User: The target is a phage tail protein from Candidatus Chloroploca: MAYRKLPNPFANVRYLVEVDGVPRGVFGSCSGLEVEHRHVEFYFGPDAIDLFDVYSPNHEERVILAEGIALDDMLPEWEHANAEGHVERHDGSIVAIDEFGRPCARWRFHGAWPEHLESGGAVGDRRRRIESVELICDDIRMN

The starting nanobody, numbered sequentially, is: DVQLVESGGGLVQPGGSLRLSCAASESISRVVSMAWYRQGPGEQRELVAVILFEVYPNYADSVKGRFTISRDNAKNMVYLLMSNLRPEDTAVYYCNRNDEGPWGQGTQVTVSS

Predicted starting complex, target first:
């Protein structure tokens, strides 16, 4: 018996996190971007959009980014401020890039805040390893 | 616009080594990828190596194991260390940010006995 393994289309990508249009970190993995079926009843006609908010009881989307390197201090400072009770929400994007830096896919997020960030220690004077960061978003969708 | 100035090319014998440098006119610390390209006589420009920030290099198959890309964001520099050079590596080498203009003048590498 022989099984053929299909290639994972995202096995060789990195995930670039941009917040307010600025690259903030690059990560080896990202979960929570997979298409999930929401049970949303479609109504044909001009009123269909008004019902999506009613039928989305979990208005928060969770994205977990791991195996990362911070590109500046924004992500750690943002999480620290949130932990101190100063919640700041930001918009941004997650860009899957191949080994040559070419974009493969893009997701936009809105109203995001970092619920958790785990540092992996210092990497030189200018870089921080981020073991994981969990973003809670009002909305995230593929562009 | 960021200006990129390549240097370090020259004439070397097969099996030789060179280190190319690329100086950027503005900070590259937020630039996702920096790359080296090359263009041989009468050929189209081709990607040689790319590095994401200072961390994740990747290479064209033809240069794997022989070339090393690196990047020093504090100095706004990108480097290409070329070892075990072959006549087919003869080209003008260009530094660029992920195939986005503008292009510099490049630096000529000639491998000839």
């Amino acid at each position: 018996m022989a099984y053929r393994k299909l290639p994972n289309p995202f096995a060789n990508v990195r995930y670039l996190v941009e917040v307010d249009g600025v690259p903030r970190g690059v990560f080896g993995s990202c979960s929570g971007l997979e298409v999930e079926h929401r049970h949303v009843e479609f109504y044909f006609g001009p009123d269909a959009i008004d019902l999506f908010d009613v039928y989305s009881p979990n208005h928060e989307e969770r994205v977990i980014l791991a195996e990362g390197i911070a590109l500046d201090d924004m992500l750690p400072e943002w999480e620290h401020a949130n932990a101190e009770g100063h919640v700041e929400r930001h918009d941004g994007s997650i860009v899957a890039i191949d080994e040559f830096g070419r974009p493969c896919a893009r997701w936009r997020f809105h109203g995001a805040w970092p619920e958790h960030l785990e540092s992996g220690g210092a990497v030189g004077d200018r870089r921080r390893r981020i073991e994981s960061v969990e973003l809670i978003c009002d909305d995230i969708r593929m562009n | 616009d960021v200006q990129l100035v390549e240097s370090g090319g020259g004439l070397v014998q097969p099996g030789g080594s060179l280190r190319l440098s690329c100086a950027a006119s503005e900070s590259i610390s937020r630039v996702v990828s920096m790359a080296w390209y090359r263009q041989g006589p009468g050929e189209q420009r081709e990607l040689v190596a790319v590095i994401l920030f200072e961390v994740y290099p990747n290479y064209a198959d033809s240069v794997k194991g022989r070339f090393t890309i690196s990047r020093d964001n504090a100095k706004n520099m990108v480097y290409l260390l070329m070892s075990n050079l072959r006549p087919e590596d003869t080209a003008v080498y260009y530094c660029n940010r992920n195939d986005e203009g503008p292009w510099g003048q490049g630096t000529q590498v000639t491998v000839s006995s």

Advisor: Every binding verdict here comes from scoring predicted structures, so neither structures nor outcomes are measured.

User: What do V50G and N58S in the nanobody's CDR2 do?

Advisor: Predicted affinity falls, so the start remains the working design. V50 rests on target F100, while N58 touches F100 and hydrogen-bonds to target E99. The variant has no reliable pose, perhaps because shorter side chains leave that loop unsupported.

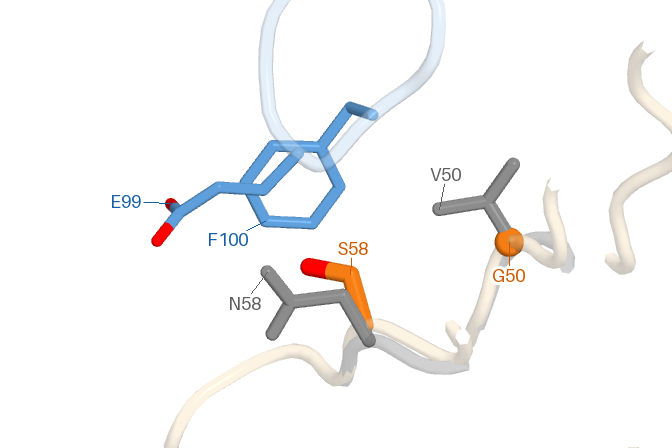
V50G and N58S are overlaid on the earlier pose near target E99 and F100, with old side chains gray, new ones orange and target residues blue. Each close-up shows one of several predicted models, with close polar atoms joined by dashes; only those that persist from model to model count as bonds in the text.

User: What about R30N and V32P in CDR1?

Advisor: This is superior by the score and becomes the working design. R30 forms a salt bridge with target D72 but sits near target R24; neutral N30 touches target P23 instead, possibly relieving repulsion. P32 keeps the contact with target L16. Elsewhere, binder S33 gains a hydrogen bond to the target's G101 backbone, and L52 reaches target R14.

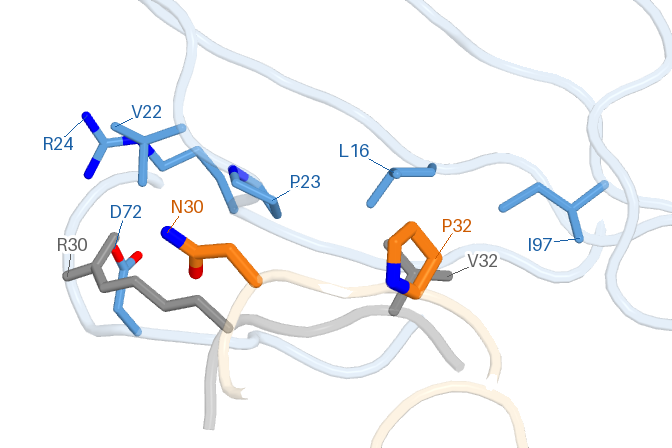
R30N and V32P appear with target L16, P23, R24 and D72.

User: And P32L with V50F?

Advisor: Predicted affinity holds about level, and neither mutation is kept. L32 trades target L16 for I97 and P103, while the larger F50 spans target E99 through G101. Binder N30 and S33 lose their contacts, which may offset the gains.

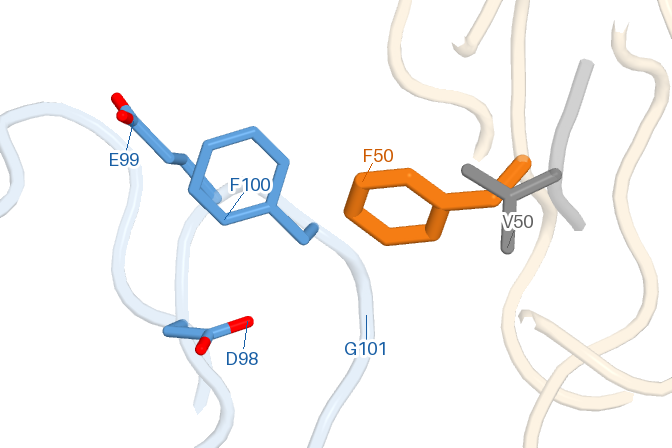
V50F appears beside target E99, F100 and G101.

User: How do V50I, L52F, E54Q and Y56E fare?

Advisor: This design is expected to be a much weaker binder. In the working design, L52 and Y56 both contact target R14 and V26, and E54 pairs with target R127. Neutral glutamine cannot form that salt bridge, but with four mutations and an uncertain pose, the cause stays open.

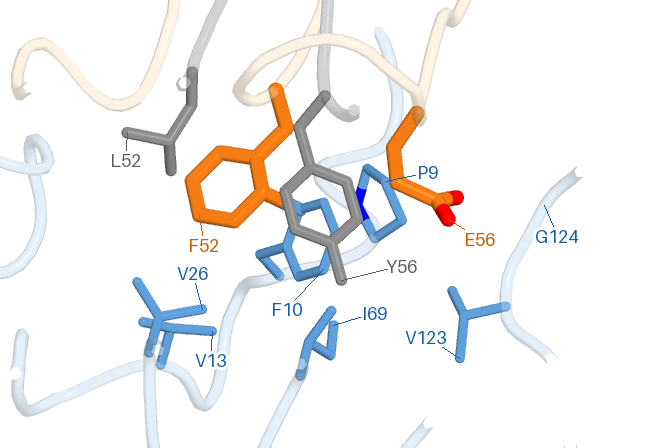
Y56E and L52F are shown with target V26 and I69.

User: What happens with N30L and Y56K?

Advisor: Predicted affinity falls sharply, and no dependable pose emerges. Beforehand, N30 touches target P23 and Y56 lies against target R14, whose positive charge may repel a lysine.

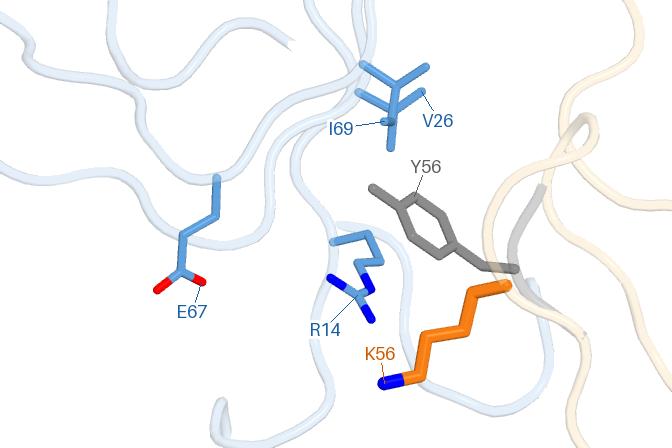
Y56K is laid onto the earlier pose near target R14 and V26.

User: What about L52F, F53G, N58D and, in CDR3, D99E?

Advisor: They are computed to be highly unfavorable, and the binder cannot be placed reliably. Glycine removes the F53 ring from a hydrophobic patch of target L16, P23, V26 and L71, a plausible cost. N58D also puts an acid where the binder meets target E99. Binder D99 has no stable contact to lose.

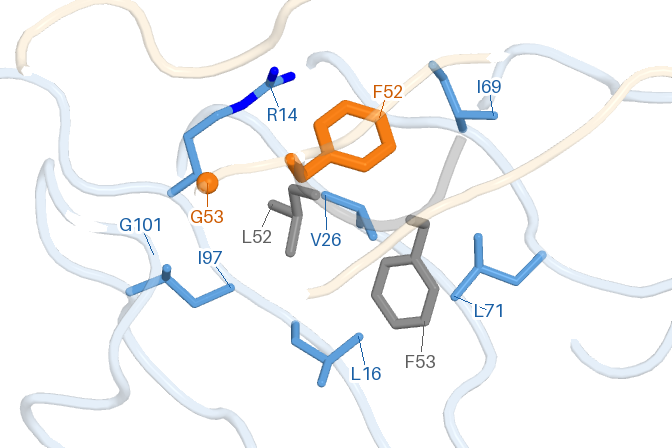
L52F and F53G appear with target L16, V26, L71 and I97.

User: And L52I with Y56Q?

Advisor: The pair is far inferior by the score. I52 keeps target I97 but loses R14 and V26. Q56 hydrogen-bonds to target R14 but gives up tyrosine's packing, so thinner coverage of these strands may be responsible.

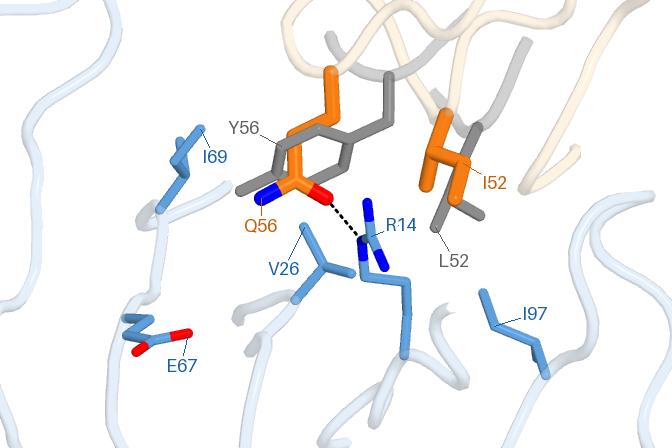
L52I and Y56Q are shown with target R14, V26 and I97.

User: What if Y56Q accompanies S33L?

Advisor: A much weaker binder is expected, with no trustworthy pose. Leucine lacks the hydroxyl that S33 can offer the target's G101 backbone and may crowd that loop, while Y56Q removes the ring lying on target R14 and V26.

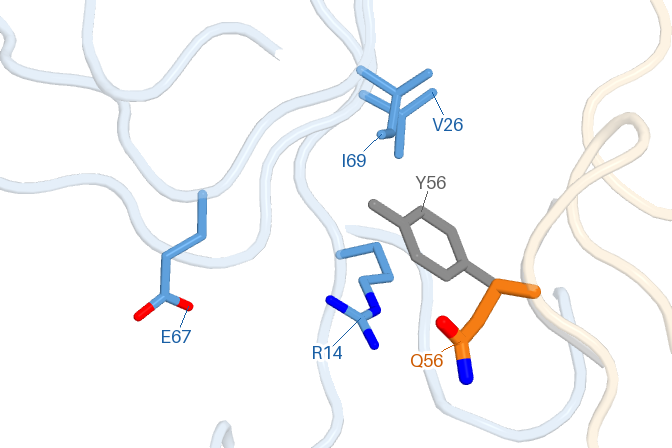
Y56Q is overlaid on the earlier pose near target R14 and V26.

User: How about S29R, E54D, V55I and Y56G?

Advisor: Predicted affinity rises, and all four enter the working design. The shorter D54 keeps the salt bridge to target R127, and I55 extends from target I69 to V26, possibly replacing some of tyrosine's hydrophobic packing. R29 and G56 make no lasting contact. The tyrosine is dispensable in this setting, though no single mutation can take the credit.

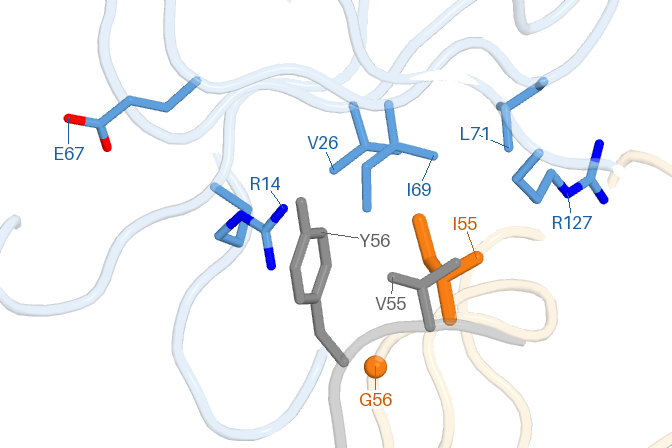
V55I and Y56G appear with target R14, V26 and I69.

User: What do S33D and I55W do?

Advisor: They are computed to be strongly unfavorable, leaving the pose unresolved. Aspartate may suit the target's G101 backbone poorly, as it cannot donate a hydrogen bond like serine. Tryptophan may be too bulky for isoleucine's place on target V26 and I69.

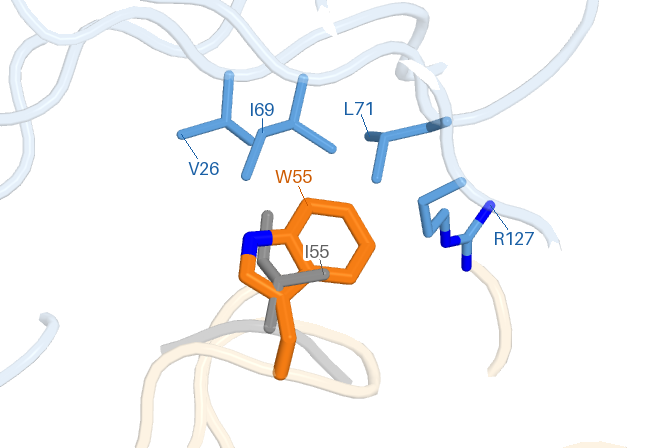
I55W is laid onto the earlier pose near target V26 and I69.

User: And F53A, D54E, I55V and G56Y?

Advisor: Predicted affinity falls steeply, and the pose shifts. A53 only grazes the patch that F53 covers, and V55 loses target V26, although E54 still pairs with target R127 and Y56 touches target R14 and I69. The last three mutations restore earlier residues, so the missing F53 ring is a likely contributor.

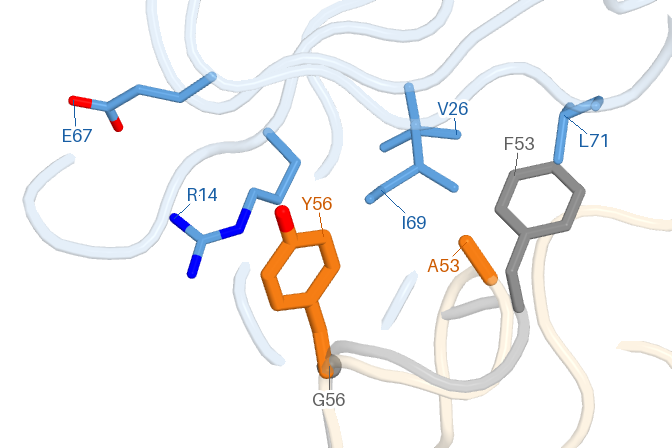
F53A and G56Y appear near target R14, V26, I69 and L71, with the old binder laid onto the new pose.

User: What happens with S33A and D54T?

Advisor: This design is far inferior by the score and has no reliable pose. Alanine drops the hydroxyl near target G101, and threonine drops the charge that pairs with target R127; either loss could matter.

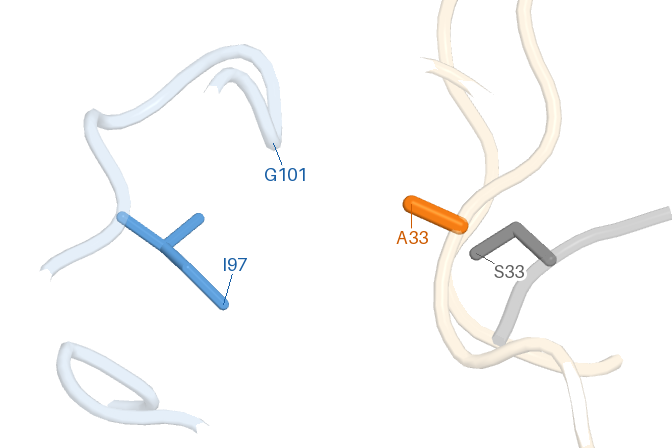
S33A is shown with target I97 and G101.

User: What about G56S and P57A?

Advisor: This is expected to be a stronger binder and becomes the working design. S56 hydrogen-bonds to target R14, where glycine makes no lasting contact. Neither P57 nor A57 engages the target consistently, so any contribution there may come through backbone flexibility.

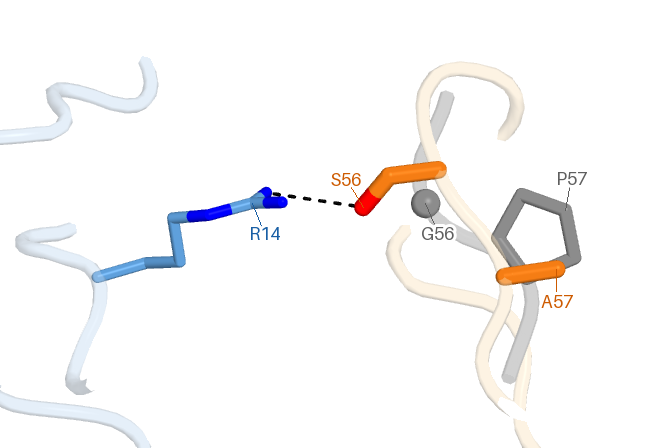
G56S and P57A appear beside target R14.

User: How do F53L and D54E fare?

Advisor: Predicted affinity falls a long way. The pose shifts, and L53 keeps target L71 but trades L16, P23 and V26 for I69 and R127. E54 retains the salt bridge and binder R29 gains hydrogen bonds around target R126, yet binder N30 and S33 lose their contacts. Leucine may be unable to hold the orientation that the ring supports.

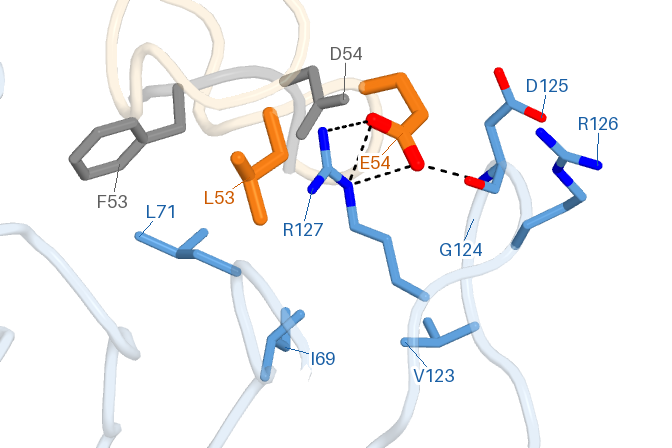
F53L and D54E are shown with target I69, L71, D125 and R127.

User: And F53N with N98K?

Advisor: A far weaker binder is expected, with no settled pose. Polar asparagine probably matches F53's hydrophobic patch poorly, and lysine may disrupt the hydrogen bond from N98, in CDR3, to the target's F100 backbone.

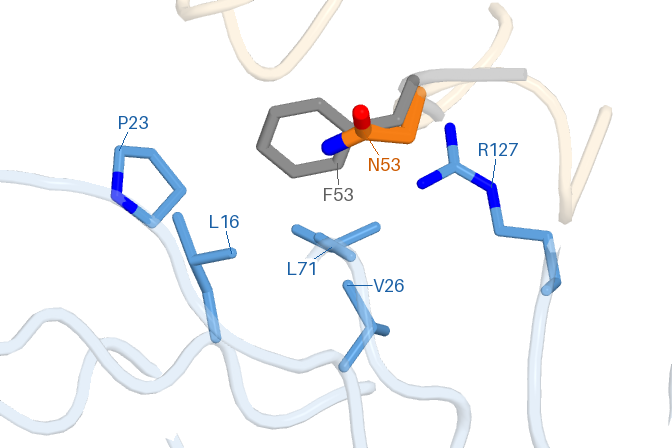
F53N appears with target L16, P23, V26 and L71.

User: What about N30D and D99G?

Advisor: They are about equal to the working design by the score and are not kept. D30 touches target P23 as N30 does, and binder position 99 makes no steady contact either way.

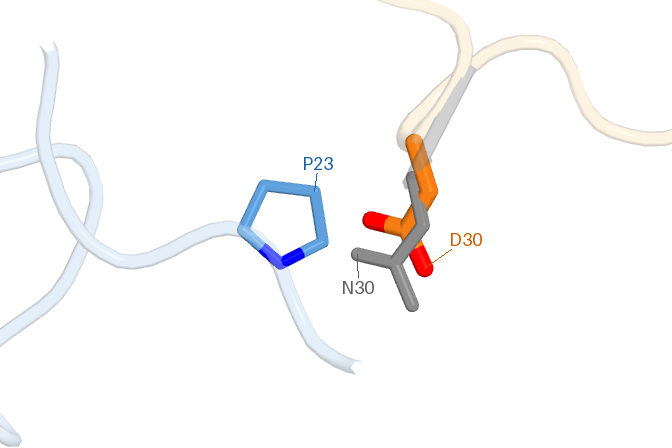
N30D is shown beside target P23.

User: Which design is best overall, and what does this target want?

Advisor: The best carries S29R, R30N, V32P, E54D, V55I, Y56S and P57A, and is far superior to the start by the score, with a confidently predicted interface: DVQLVESGGGLVQPGGSLRLSCAASESIRNVPSMAWYRQGPGEQRELVAVILFDISANYADSVKGRFTISRDNAKNMVYLLMSNLRPEDTAVYYCNRNDEGPWGQGTQVTVSS

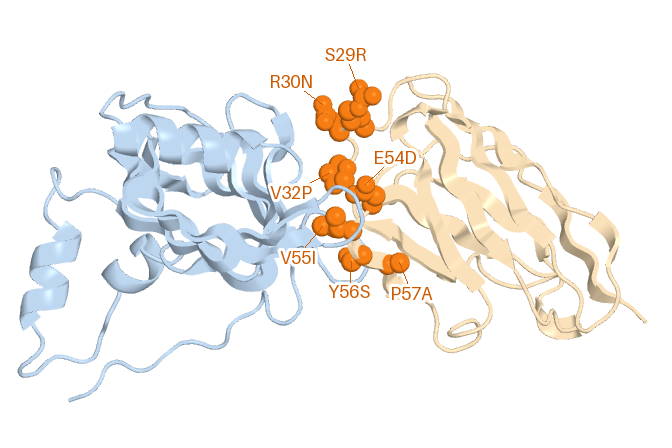
The final complex shows the target in pale blue, the binder in pale orange and the mutated side chains as orange spheres.

The predictions favor a hydrophobic center, with aromatic F53 on target L16, P23, V26 and L71, and medium-sized I55 on target V26 and I69. Around it, they favor an acid at binder position 54 for target R127, and small hydroxyl side chains at 33 and 56 for the target's G101 backbone and R14. Binder L47 and V50 cover target F100, while N58 and N98 hydrogen-bond to that loop's backbone. Binder N30, P32 and L52 add packing on target P23, L16 and R14, respectively.

They disfavor designs that replace F53 or S33, neutralize position 54, put tryptophan at 55 or place a charge at 56. Because every design combines mutations, these individual preferences remain inferences.